The binder covered one face of a PLAT domain-containing protein from Bacillota, made up of the N-terminal loop, a short helical turn and the neighbouring strands. All structures and binding effects described here were predicted by computation, and none was measured in a laboratory.

Target sequence: MSAILPQINDQFYFIDKLVVIVKVFLNFQLAKVRYILSVETFIVDINVLKLDADYSSSISIKLLGVEGS

Starting antibody Fv, numbered sequentially along each chain: VH: QVQLVQSGGEVKKPGASVKVSCKASGYTFTDYFFSWVRQAPGQGLEWMGWIHSDPDYKKYAQKVQGRVSMTIDTHTSTANMELRSLRSDDTAVYYCAKTVYKDDDDYYNTVLKVWGQGTTVTVSS VL: DVVMTQSPLSLPVTLGQPASISCRSSQSLPERYAYISRSWFQQRPGQSPRRLIYKLSNLDSGVPDRFSGSGSGTDFTLKISRVEAEDVGVYYCMQVLQGSITFGGGTKVEIK

A model of the two together, with the target as the first chain:
Amino acid sequence: MSAILPQINDQFYFIDKLVVIVKVFLNFQLAKVRYILSVETFIVDINVLKLDADYSSSISIKLLGVEGS
Amino acid sequence: QVQLVQSGGEVKKPGASVKVSCKASGYTFTDYFFSWVRQAPGQGLEWMGWIHSDPDYKKYAQKVQGRVSMTIDTHTSTANMELRSLRSDDTAVYYCAKTVYKDDDDYYNTVLKVWGQGTTVTVSS
Amino acid sequence: DVVMTQSPLSLPVTLGQPASISCRSSQSLPERYAYISRSWFQQRPGQSPRRLIYKLSNLDSGVPDRFSGSGSGTDFTLKISRVEAEDVGVYYCMQVLQGSITFGGGTKVEIK
């Protein structure tokens, strides 16, 4: 059960990228979302929406040797 | 004004399969859910599952998991429920029900707003 | 698995008198879900179910204002302030938990 109660136009991270809430089907624990600069929508389980980015699926910039700024 | 019209009643033998259809008419939204609820004679309501208009999103009740398949044809606004390996305790009236969205509060879901007339399925040897 | 315990199972009522039907969920919900997840349905003899109340206390359109819903914690209640002959039927509570729908066992309302 999700701790998040999303509303239309809220922004959340889906994995490592921001999405905008387009519709909420809370009793079904689903939401329709889009990426910020996209018109294309898709359905997600609301439990995967986060307030912080999840970079665990990404290669670390330190591991790639990209500058240590 | 949404109306749900279901397919006609059926008599089946144990071990057979049944397919019940449910067609929505009137105004429809691009996002909707069909739910299936059954009622054995003299018994209460039992939820069987739901399917979204994007049919990759569905959920089945545990009691019928493995025996039920739900599909939707969004072109015709028709939902189908198939129940396999029928047993005598599957004898019931099978209802479809649809979620209807009207305003901002309806985005938090108004489950099972509109109901079909029911389809009687009798499983007997 | 969630069990919805509905009481009473049978409710004979005199016309014009109040009626009260209770429902208890075997599993607690966070408060933000308890409000949105609870509904009441009426099934008149020989008819499909009809939703009366959604989101705990909101009347559906066309439902008389003699019906009301309330509740907190694991418990919620349907009340009819003055029972009329057309209120005969079976009443079901319902709760949604994580996309799964559970109905109570039903309460048969009859005019005595």

The starting design was the first incumbent, and it had no reliable modelled pose on the target.

With heavy Y108G in place, predicted binding stayed about level. Removing the ring from this CDR-H3 position left a glycine that only grazed target N27, and the substitution was not kept.

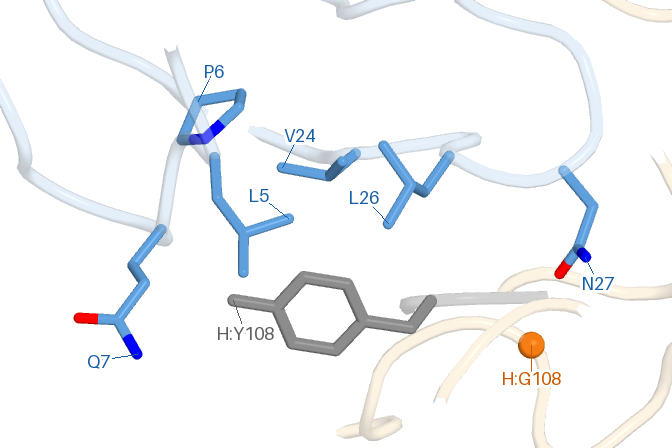
Heavy Y108G near target V24, L26 and N27, with the old side chain in gray, the new one in orange and target residues in blue. In every panel, a dashed line is a polar contact in that particular model; the text follows the consensus of the predictions, so the two can differ.

After light Q98M, the binder likely bound more loosely, according to the prediction. This exchanged a polar amide in CDR-L3 for a hydrophobic side chain, but neither design docked convincingly, so no contact explained the decline.

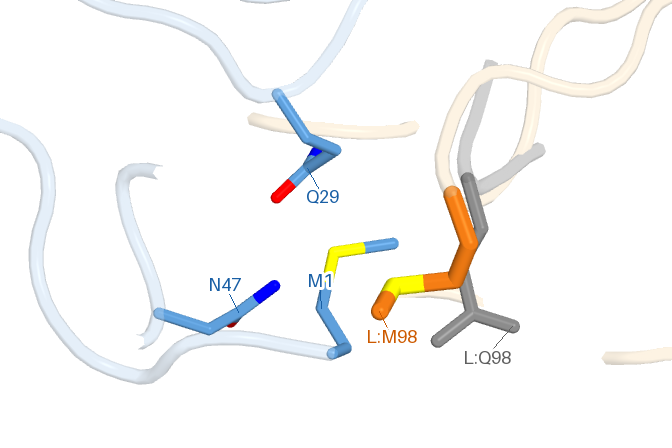
Light Q98M near target M1, Q29 and N47.

Swapping in heavy V111W gave a weaker predicted binder. Tryptophan may have been too bulky for this part of CDR-H3, although the pose was too uncertain to show it.

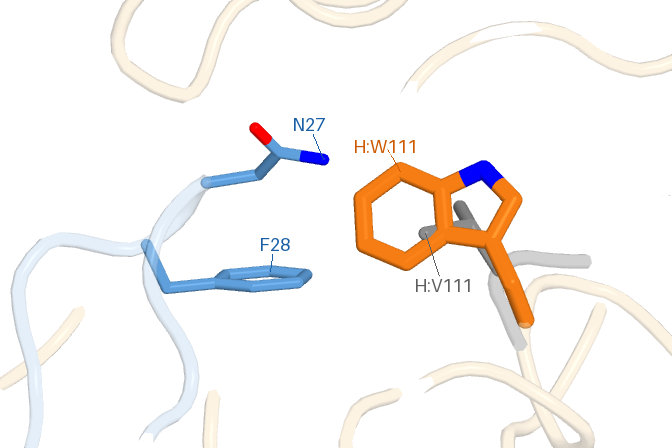
Heavy V111W near target N27 and F28.

In simulations of the complex, the variant with heavy Y57V, heavy T99K and light S37Y was predicted to bind less favorably than the incumbent. It lost a ring in CDR-H2, gained a charge in CDR-H3 and added bulk in CDR-L1. The pose remained unresolved, and the effects could not be separated.

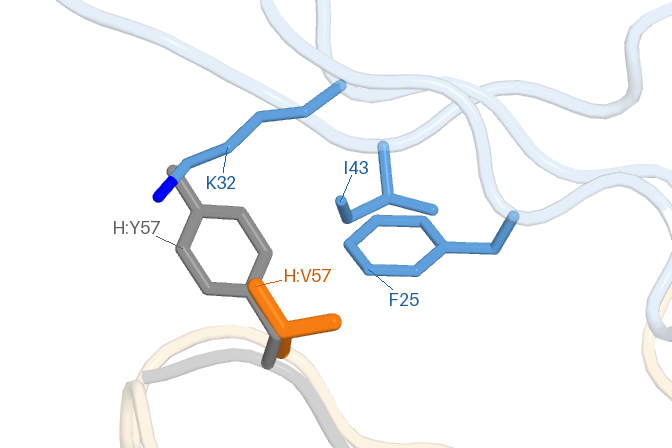
Heavy Y57V near target F25, K32 and I43.

Following heavy D31L, Y57F and Y108N, the complex showed impaired binding in the model. An acid, a hydroxyl and an aromatic ring had gone from the three heavy loops, with no dependable contacts to indicate which mattered.

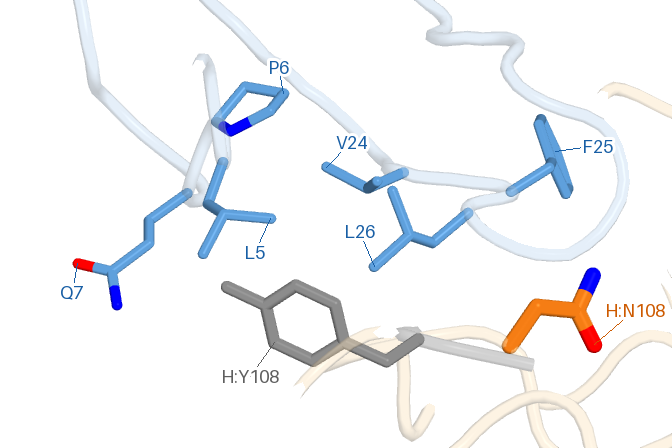
Heavy Y108N near target L5, V24, F25 and L26.

When the binder took on heavy F33E, its predicted engagement was impaired. A carboxylate is costly to bury where a phenyl ring is not, a possible reason that this poorly placed CDR-H1 variant could not confirm.

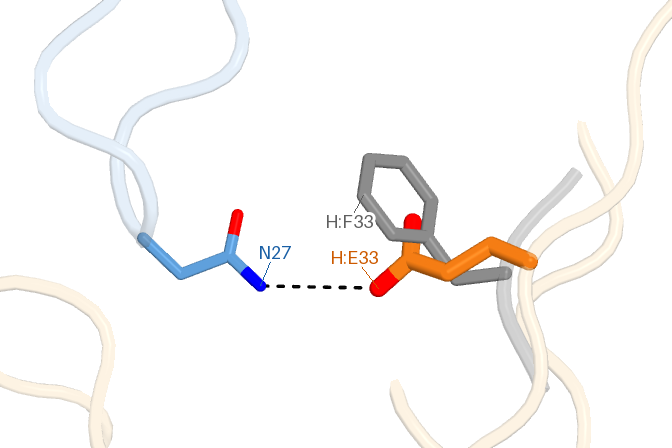
Heavy F33E near target N27.

With heavy D31G in place, predicted binding fell. Both variants lacking this CDR-H1 aspartate had now lost ground, hinting that the acid was useful, though neither had a trustworthy pose.

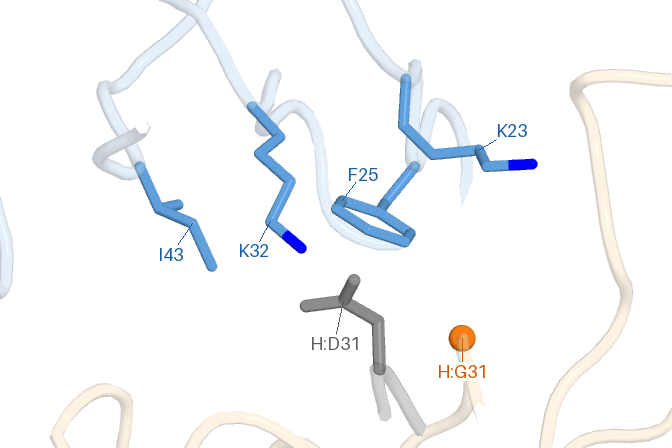
Heavy D31G near target K23, F25 and K32.

After heavy Y57L, heavy Y101H and light R32F, the binder was expected to bind as before. The docking was still uncertain, so the substitutions could have been individually neutral or could have offset one another. None was retained.

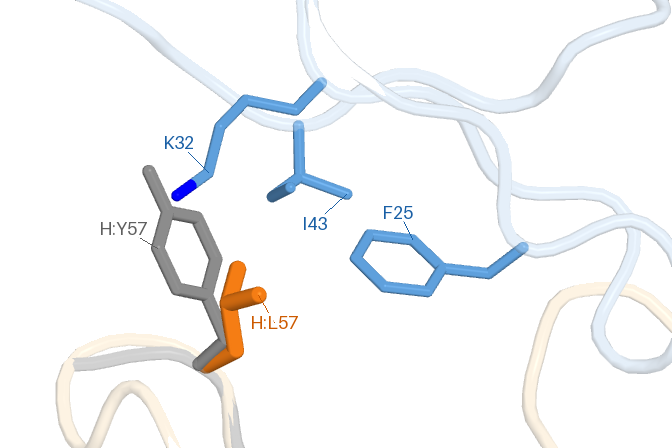
Heavy Y57L near target F25, K32 and I43.

Swapping in heavy F33S left a weaker predicted binder, again without a settled pose. A small polar residue had failed here just as a charged one had, suggesting that the position needed its hydrophobic ring.

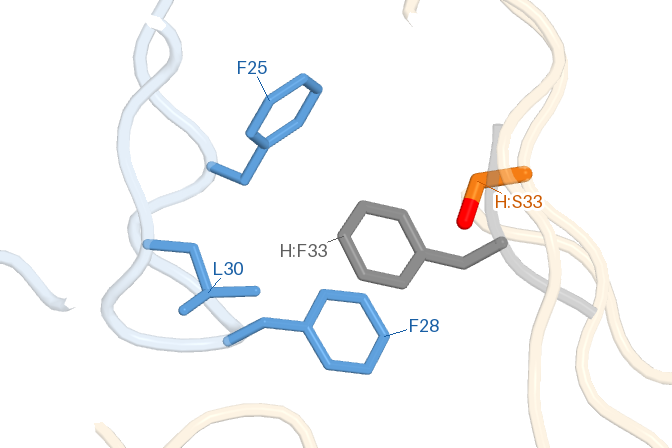
Heavy F33S near target F25, F28 and L30.

In simulations, the heavy H52F variant was predicted to bind more favorably than the incumbent. The histidine design had lacked a credible pose, whereas the phenylalanine settled against target F25, L30 and I43. These residues form a hydrophobic patch on the strands, which probably suited a nonpolar ring better than an imidazole whose nitrogens need polar partners. This variant became the incumbent.

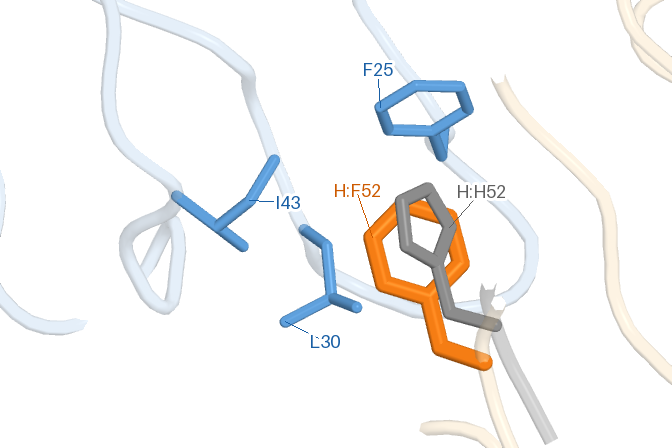
Heavy H52F near target F25, L30 and I43.

Following light V96N, the complex showed essentially unchanged predicted binding. The valine in CDR-L3 had rested against target N27, and asparagine kept that contact while adding a hydrogen bond involving the backbone. Elsewhere, heavy V111 lost target F28 and light Y33 lost target L5, perhaps cancelling the gain. The valine stayed.

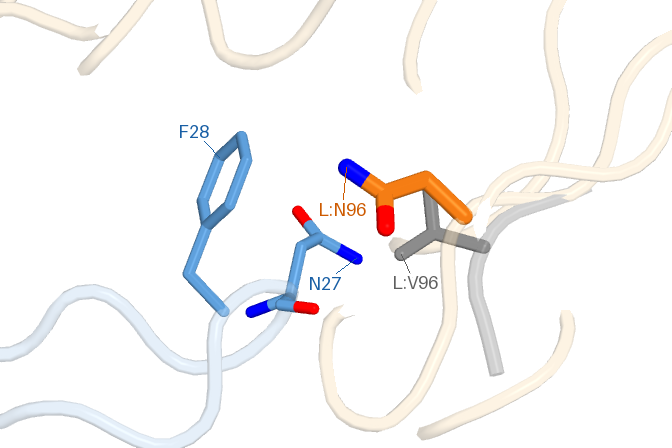
Light V96N near target N27 and F28.

When the binder took on light I101F, its predicted engagement was enhanced. Isoleucine at this CDR-L3 position had made no consistent contact, but phenylalanine reached target F28 on the helical turn. The longer, flat side chain presumably buried more of the target's ring. The new incumbent carried both heavy H52F and light I101F.

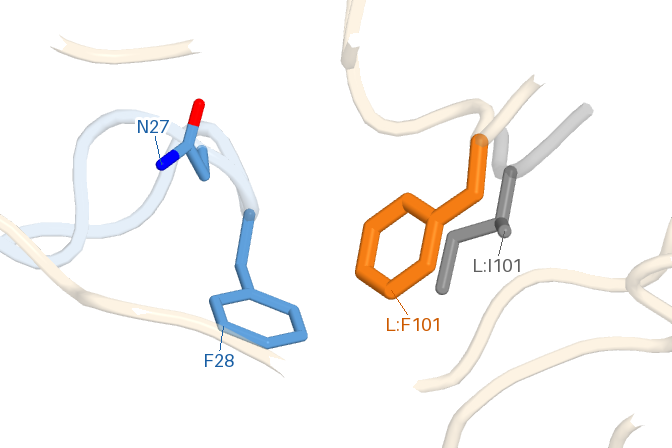
Light I101F near target N27 and F28.

With heavy F52Y, heavy Y107R and light Y33T in place, predicted binding stayed about level. Heavy Y52 covered the same patch as phenylalanine, and heavy 107 traded glancing contacts with target V24 and F25 for one with I8. Light Y33 in CDR-L1 had lain against target M1, L5 and L26 and hydrogen-bonded to the backbone of S2 and I4, all of which threonine gave up. The contacts did not explain why that loss cost so little. The incumbent stood.

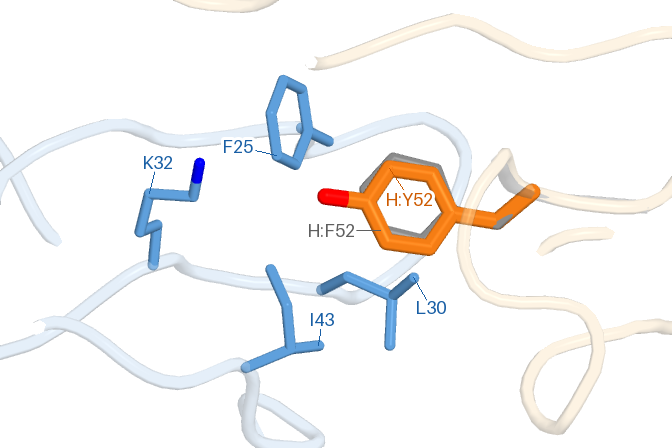
Heavy F52Y near target F25, L30, K32 and I43.

After light G99S, the binder was expected to bind as before. Glycine had only brushed target N27 and Q29, while serine sat against F28. Serine offers little nonpolar surface, which may be why the contact brought no clear benefit, and it was not adopted.

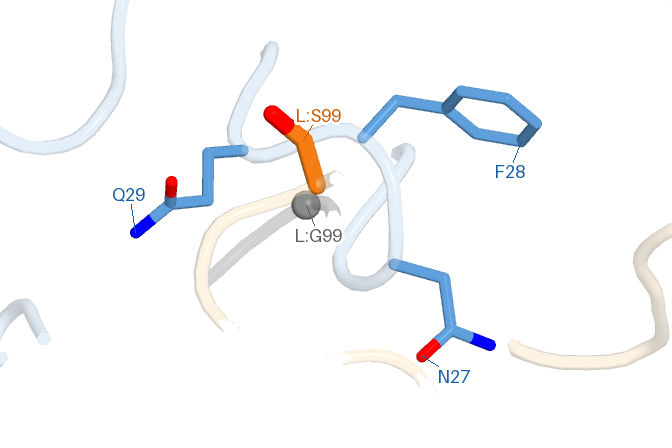
Light G99S near target N27, F28 and Q29.

Swapping in light Y33R, G99Q and F101K produced a weaker predicted binder. Light R33 kept only the hydrogen bond to the target S2 backbone. Light Q99 met target Q29 and hydrogen-bonded to D45, and light K101 still touched F28, now with a charged side chain. Heavy Y107 gained packing on target V24, but heavy N109 lost its backbone hydrogen bond to N27 and heavy V111 lost F28. Placing two cations where rings had met hydrophobic surface was a plausible cause, though no single substitution could be blamed.

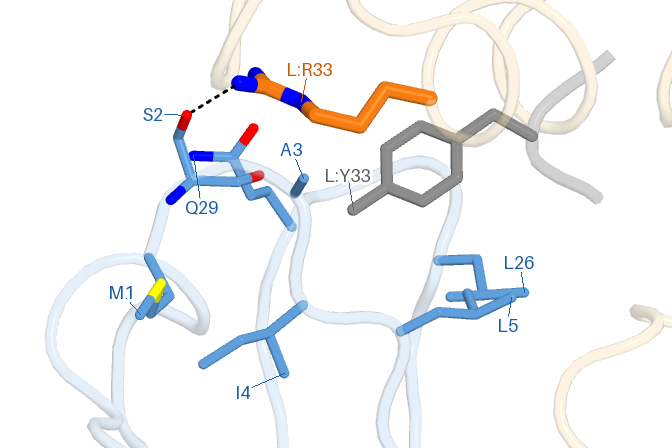
Light Y33R near target M1, S2, I4, L5 and L26.

In simulations, the heavy D106F variant was predicted to bind about as favorably as the incumbent. The CDR-H3 aspartate had no lasting contact. Phenylalanine leaned on target I8 and formed a main-chain hydrogen bond with V24, against which heavy Y107 also packed. Why these additions did not help was unclear, and the variant was set aside.

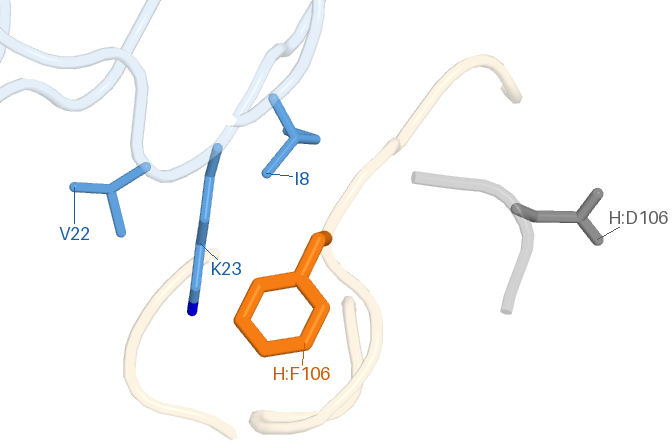
Heavy D106F near target I8, V22 and K23.

Following heavy Y101D, the complex showed little change in predicted binding. The tyrosine had lain against target F25, and aspartate lost that contact while heavy Y107 picked up V24. The ring was apparently dispensable, or its loss was compensated. The incumbent kept its tyrosine.

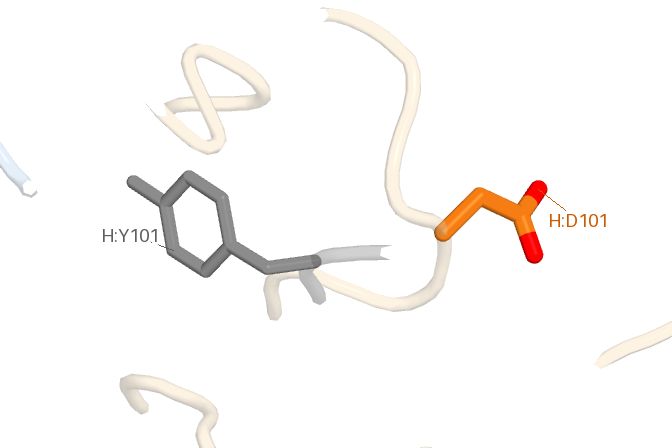
Heavy Y101D, with the old binder laid onto the new pose and no target residue close enough to draw.

When the binder took on heavy Y57F, heavy D103E and light Q98G, its predicted engagement was enhanced. Heavy F57 stayed against target L30 and I43 but gave up the tyrosine's hydrogen bond to the I43 backbone. Heavy D103 had lacked a stable partner, whereas glutamate, one methylene longer, formed a salt bridge with target K23. Light 98 went from packing against target M1 to skimming M1 and Q29. Light R32 also gained a hydrogen bond to the target A3 backbone, and light Y33 lost L5. The salt bridge was an attractive explanation, but no variant isolated it, and Y57F had earlier appeared in a losing combination. All three substitutions were carried forward.

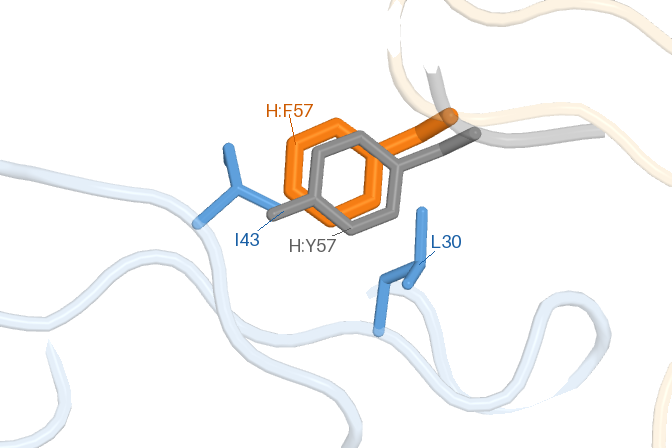
Heavy Y57F near target L30 and I43.

That variant was the best overall, carrying heavy H52F, Y57F and D103E with light Q98G and I101F. Its predicted binding was far better than that of the start, and its modelled interface was moderately confident.

Final design: VH: QVQLVQSGGEVKKPGASVKVSCKASGYTFTDYFFSWVRQAPGQGLEWMGWIFSDPDFKKYAQKVQGRVSMTIDTHTSTANMELRSLRSDDTAVYYCAKTVYKEDDDYYNTVLKVWGQGTTVTVSS VL: DVVMTQSPLSLPVTLGQPASISCRSSQSLPERYAYISRSWFQQRPGQSPRRLIYKLSNLDSGVPDRFSGSGSGTDFTLKISRVEAEDVGVYYCMQVLGGSFTFGGGTKVEIK

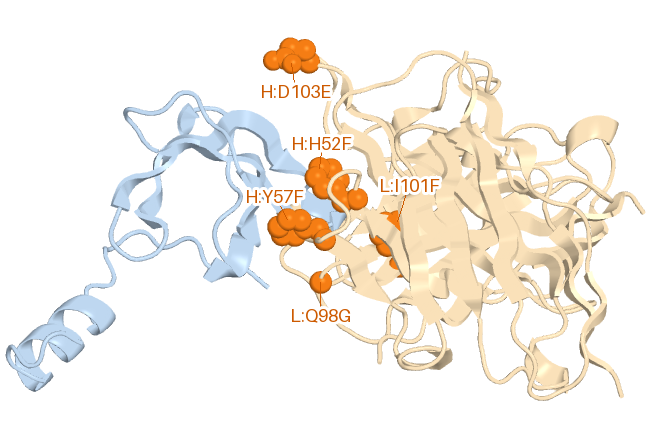
The final complex, with the target in pale blue, the binder in pale orange and side chains that differ from the start as orange spheres.

The predictions favored aromatic cover over the target's hydrophobic residues F25, F28, L30 and I43. Heavy F52 on the strand patch and light F101 on target F28 had the clearest support, each having improved predicted binding alone. Heavy F33, W50 and F57 completed that cover, with heavy T99 and V111 also against F28. Tyrosine at heavy 52 appeared tolerable, though it was tried only in combination.

At the edge of the patch, the models favored acids long enough or close enough to reach the lysines: heavy D31 paired with target K23 and K32, and heavy E103 with K23. Light R32 and Y33 held the backbone of the target's N-terminal loop, although the tyrosine was not shown to be essential.

The predictions argued against polar replacements for heavy F33, removal of heavy D31, tryptophan at heavy 111 and methionine at light 98, all judged without a reliable pose. They also disfavored the combination that put cations at light 33 and 101. Extra contacts at light 96, light 99 or heavy 106 were not enough on their own to improve predicted binding.